Antibody Fv variants against a putative pterin-4-alpha-carbinolamine dehydratase

The target is a putative bacterial pterin-4-alpha-carbinolamine dehydratase: MASRQVLDAATVSMALEGLPGWKADGNATISKHFEFDSHITAMGFVVKVAMAAEVMDHHPDLRIVYNKVDITLSTHDAGGVTALDMELAGKIDSSA

The starting Fv, with VH and VL each numbered sequentially, is: VH: QITLKESGPTLVKPTQTLTLTCTVSGFSLTDYSVHWIRQPPGKALEWLGVILYIGVKFYNAAFMSRLTITKDNSKNQVVLTMNNMDPVDTATYYCARSENSELYLDYWGQGTLVTVSS VL: DIQMTQSPSSLSASVGDRVTITCKASQDIDDYLAWYQQKPGKAPKLLIYDASNRYTGVPDRFSGSGYGTDFTFTISSLQPEDIATYFCQQDFNVNLTFGQGTKLEIK

All structures described here, and every gain, loss or lack of change, come from computation rather than measurement.

The first candidate combines VH F58I/Y59F with VL F92M and ranks lower than the starting design. Originally, VH F58 rests against target L7, T11, A15, A83 and M86, VH Y59 lies against target M14, and the VL F92 backbone hydrogen-bonds to target S3 and R4. The candidate cannot be placed reliably on the target, and the decline cannot be assigned to any one substitution.

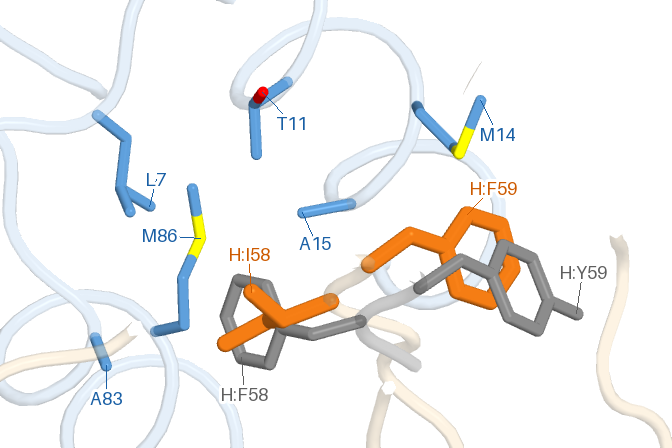
VH F58I/Y59F near target L7, T11, M14, A15, A83 and M86, with old side chains gray, new ones orange and target residues blue. Dashes in these pictures mark polar contacts in a single prediction; only those that persist from model to model count as bonds in the text.

VH F58L alone is also disfavored by the calculation, leaving the starting design as the current lead. Again no dependable binding geometry emerges. Leucine is still hydrophobic, so this largely nonpolar patch of the target may need the broad, flat surface of an aromatic ring.

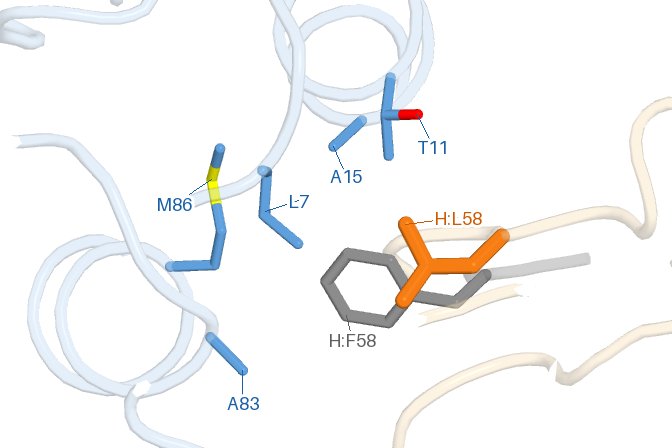
VH F58L with target L7, T11, A15, A83 and M86.

With VH N100Q, predicted binding is much stronger, and this candidate becomes the current lead. The asparagine in CDR-H3 only grazes target E87, whereas glutamine hydrogen-bonds to target K91, probably because the extra methylene extends the amide's reach. Backbone hydrogen bonds also appear from VH S101 to target E87 and from VL F92 to target Q5, although VH S101 loses its packing against target A2.

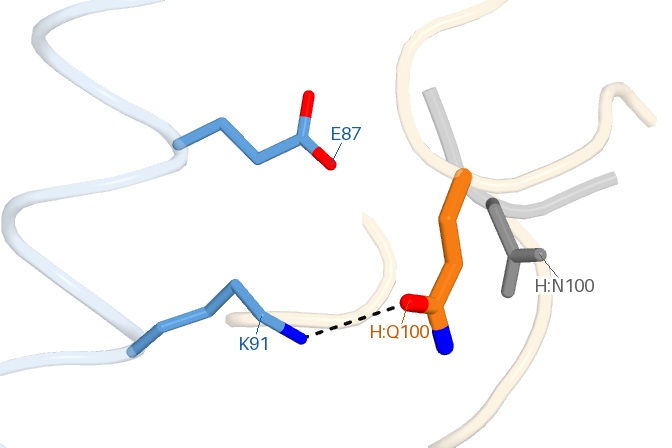
VH N100Q beside target E87 and K91.

VL V94L is expected to hurt and is not kept. The valine's backbone hydrogen bond to target S3 gives way to glancing contacts with target S3 and A83, and VL F92 loses its backbone bond to target Q5. The larger side chain may shift CDR-L3 away from the target's N-terminal segment.

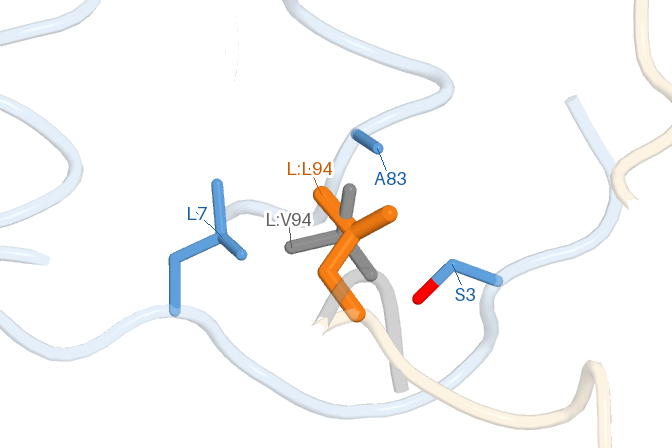
VL V94L with target S3, L7 and A83.

VL F92I ranks about level with the current lead, which stays in place. Phenylalanine makes backbone hydrogen bonds to target S3, R4 and Q5 and lies against the latter two, while isoleucine retains only the packing with Q5. That target residue also trades a hydrogen bond with VL N93 for one with the VL D28 backbone. The ring appears dispensable here.

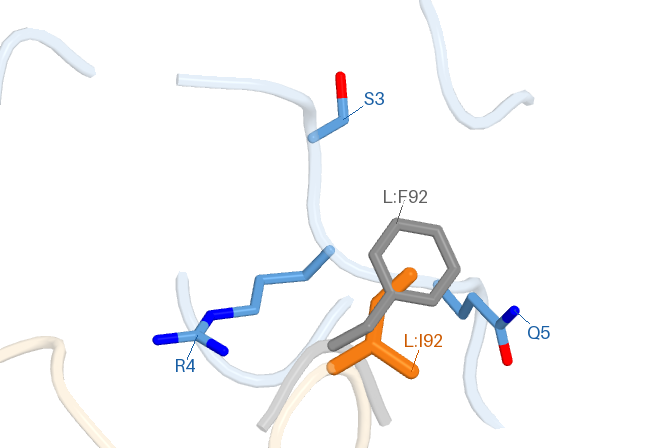
VL F92I alongside target S3, R4 and Q5.

The VH S101V candidate is expected to be a much weaker binder and is set aside. Serine pairs its backbone with those of target M1 and A2 and bonds to target E87 through both backbone and hydroxyl. Valine yields no reliable model of the complex, but a nonpolar, beta-branched side chain plausibly fits this polar site poorly.

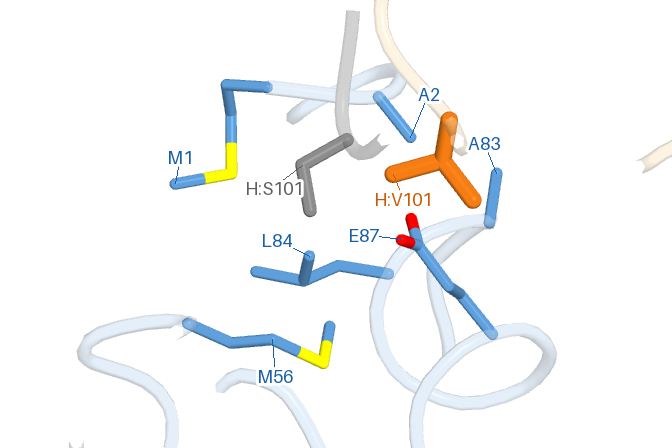
VH S101V laid onto the earlier design's pose, with target M1, A2, M56, A83, L84 and E87.

VL N93D ranks higher and joins VH N100Q in the current lead. Asparagine both touches and hydrogen-bonds to target Q5, and aspartate keeps the contact without the bond, so the contacts do not explain the gain. One possibility is that a negative charge suits the neighborhood of target R4.

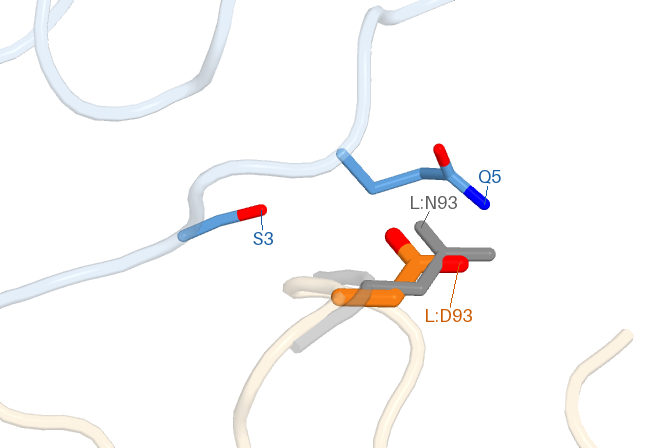
VL N93D near target S3 and Q5.

The calculation strongly disfavors VH Y53V, and tyrosine is retained. It lies against target E87 and hydrogen-bonds to it, whereas valine, presumably too short and lacking a hydroxyl, makes no lasting contact. VH S101 also loses its backbone bond to target M1, and new contacts between VL Y32 and target A2 do not compensate.

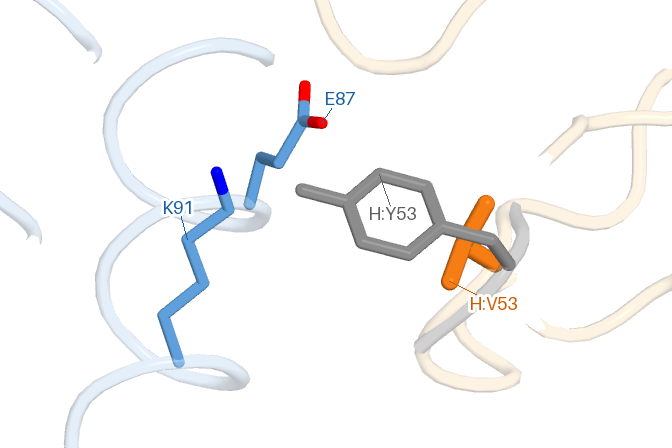
VH Y53V with target E87 and K91.

VH I54L ranks far lower and is dropped. Isoleucine sits against target E87 and G90, while leucine shifts to G90 and K91. VH S101 loses backbone bonds to target M1 and E87, and VH L103 leaves target S3, although VH Y53 gains a bond to target K91 and VH V56 meets target M86. Moving the side-chain branch in CDR-H2 seems to unsettle CDR-H3 as well.

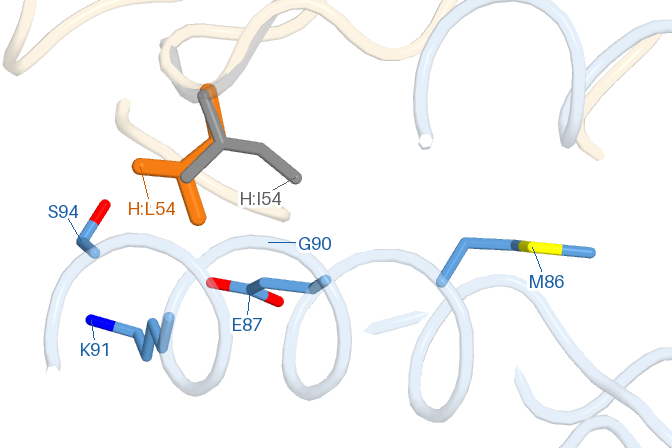
VH I54L with target M86, E87, G90, K91 and S94.

VH I54V/E102F/L103Y is expected to help, and all three substitutions enter the current lead. VH V54 keeps contact with target G90 but not E87. VH F102 gives up the glutamate's hydrogen bond and packing with target M1 and only brushes R4. Where VH L103 touched target S3, tyrosine lies against target R4 and A83 and hydrogen-bonds to E87.

Nearby, the VH S101 backbone switches from target M1 and A2 to R4, which loses a bond to VL Y32. VH Y53 and V56 gain packing with target K91 and M86, respectively. The new tyrosine is a plausible contributor, but this candidate does not separate the three effects.

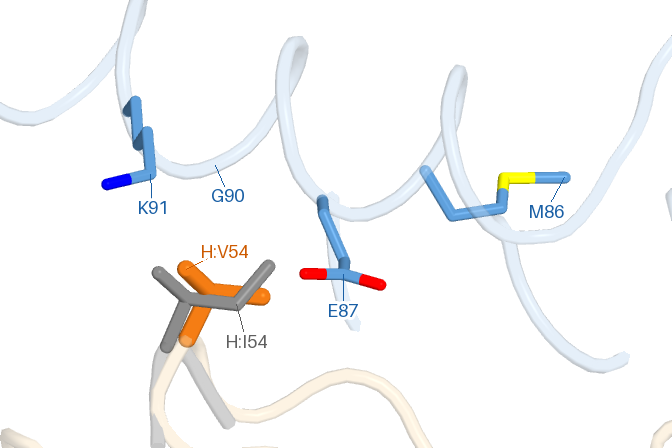
VH I54V with target M86, E87, G90 and K91.

Predicted binding is weaker with VL D91T, so aspartate stays. It holds target R4 through a salt bridge and a backbone hydrogen bond, whereas threonine only skims target S3. The losses extend to CDR-H3, where VH S101 no longer bonds to target R4 and VH Y103 leaves target R4 and A83. Removing the charge may loosen the arrangement around this arginine.

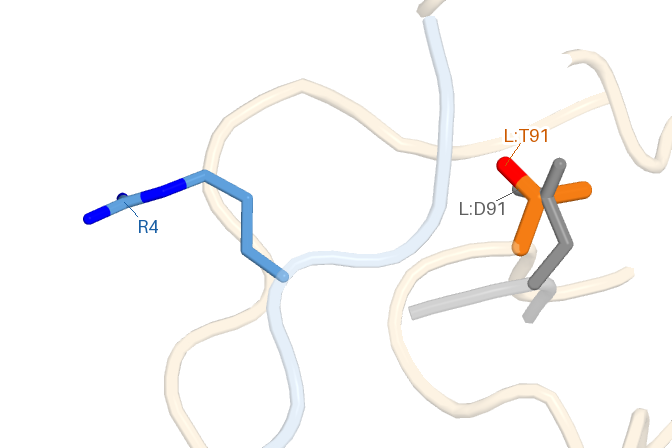
VL D91T beside target R4.

VL Q27L makes essentially no difference to the ranking and is not adopted. The glutamine's hydrogen bond to target Q5 disappears and leucine finds no stable partner, while VL Y32 gains packing against target A2. The lost bond apparently contributes little.

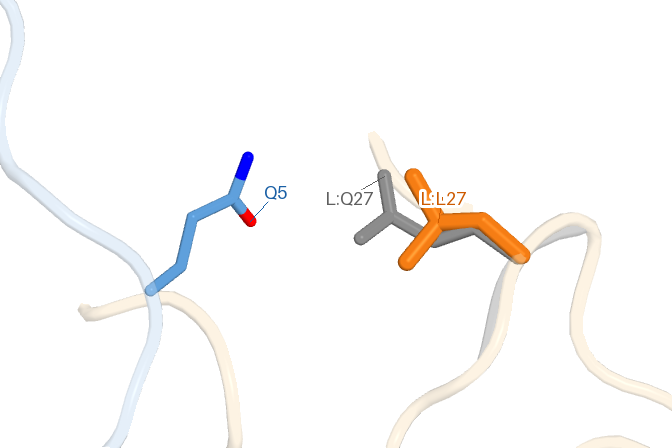
VL Q27L near target Q5.

VH Y103R ranks far below the current lead and is discarded. Arginine keeps none of the tyrosine's contacts with target R4, A83 and E87. The hydrogen bonds from VH Q100 to target K91 and from VH S101 to target E87 vanish too. Although arginine could in principle pair with that glutamate, it lacks the ring and may be repelled by target R4.

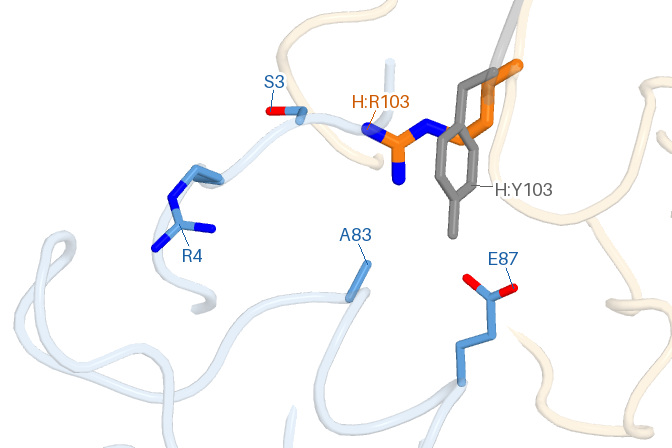
VH Y103R with target S3, R4, A83 and E87.

With VH S101N, predicted binding is about unchanged, and serine remains. Asparagine preserves the backbone bonds to target R4 and E87 and exchanges the side-chain bond to E87 for contact with target L84, while VL Y32 gains packing with target A2. Taken with the valine result, this suggests that shape and polarity matter more here than the hydroxyl itself.

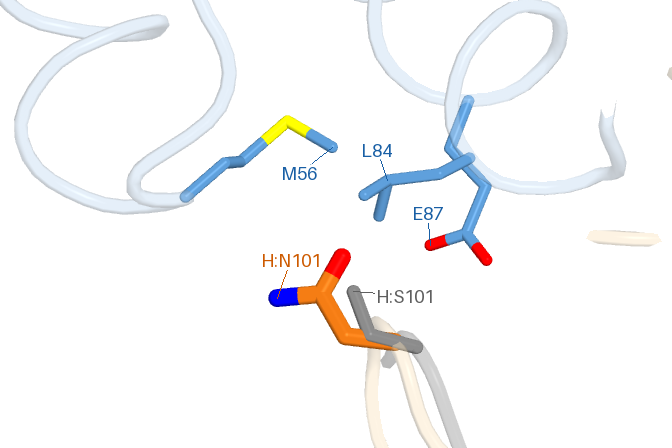
VH S101N with target M56, L84 and E87.

Combining VH Y103W with VL F92Y/L96S is expected to hurt, and none is carried forward. Tryptophan rests on target A2 instead of engaging R4, A83 and E87. VL Y92 still lies against target R4 and Q5, but its backbone bonding moves from Q5 to S3 and R4. VL position 96 has no persistent target contact before or after. VH Q100 loses its bond to target K91, the VH S101 backbone swaps target R4 for A2, and VL Y32 loses its bond to target A2. The bulkier indole may displace CDR-H3, though the VL substitutions could share responsibility.

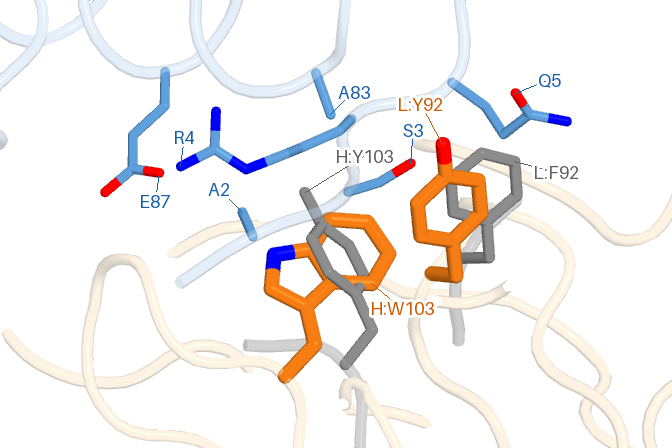
VL F92Y and VH Y103W with target A2, S3, R4, Q5, A83 and E87.

VL D91E is roughly neutral in the calculation, and the current lead stands. Glutamate makes only marginal contact with target R4, without the aspartate's salt bridge or backbone bond. VL V94 moves from target L7 to A83, VH Y103 loses target A83, and VL Y32 loses its bond to target A2. Since threonine ranks lower and glutamate does not, nearby negative charge may count for more than a particular salt bridge.

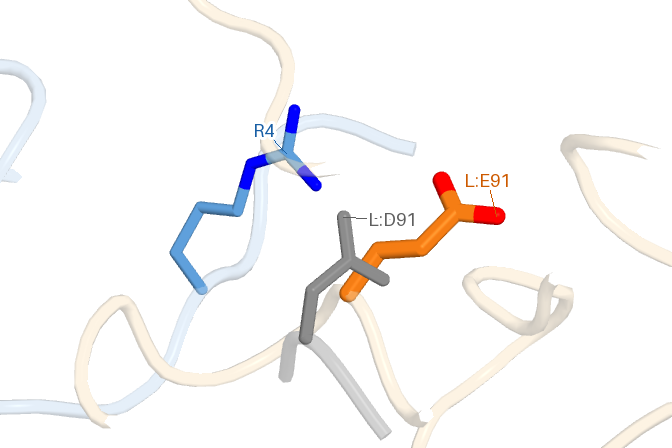
VL D91E beside target R4.

The best design overall carries VH I54V/N100Q/E102F/L103Y and VL N93D. It ranks far higher than the starting design, and its interface is predicted with confidence. Its sequence is: VH: QITLKESGPTLVKPTQTLTLTCTVSGFSLTDYSVHWIRQPPGKALEWLGVILYVGVKFYNAAFMSRLTITKDNSKNQVVLTMNNMDPVDTATYYCARSEQSFYYLDYWGQGTLVTVSS VL: DIQMTQSPSSLSASVGDRVTITCKASQDIDDYLAWYQQKPGKAPKLLIYDASNRYTGVPDRFSGSGYGTDFTFTISSLQPEDIATYFCQQDFDVNLTFGQGTKLEIK

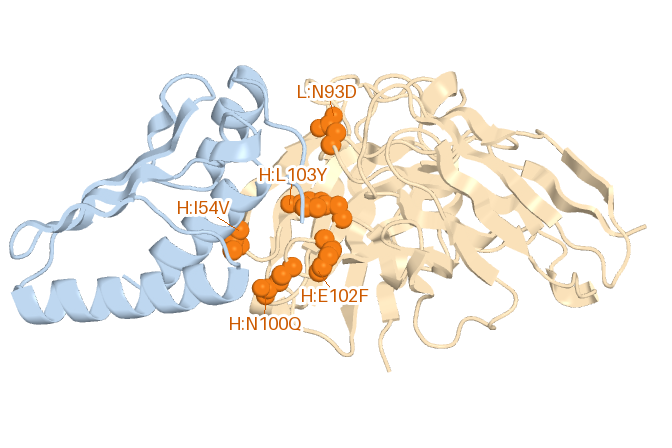
The whole final complex, with the target pale blue, the binder pale orange and side chains that differ from the start as orange spheres.

The predictions favor a binder that covers the target's nonpolar patch and surrounds target E87 and K91 with hydrogen-bonding groups. Phenylalanine at VH 58 covers target L7, T11, A15, A83 and M86, with VH V56 alongside. Tyrosines at VH 53 and 103 and a compact polar residue at VH 101, serine or asparagine, engage target E87, while glutamine at VH 100 reaches target K91. A beta-branched residue appears to suit VH 54, against target G90. Along the target's N-terminal segment, the calculation prefers acidic residues at VL 91 and 93, near target R4 and Q5, and valine at VL 94. VL 27 tolerates leucine, and VL 92 tolerates isoleucine.

The predictions argue against leucine at VH 54, VH 58 or VL 94, valine at VH 53 or VH 101, arginine at VH 103 and threonine at VL 91. The largest predicted penalties fall at VH 53, 54, 101 and 103, all clustered around target E87.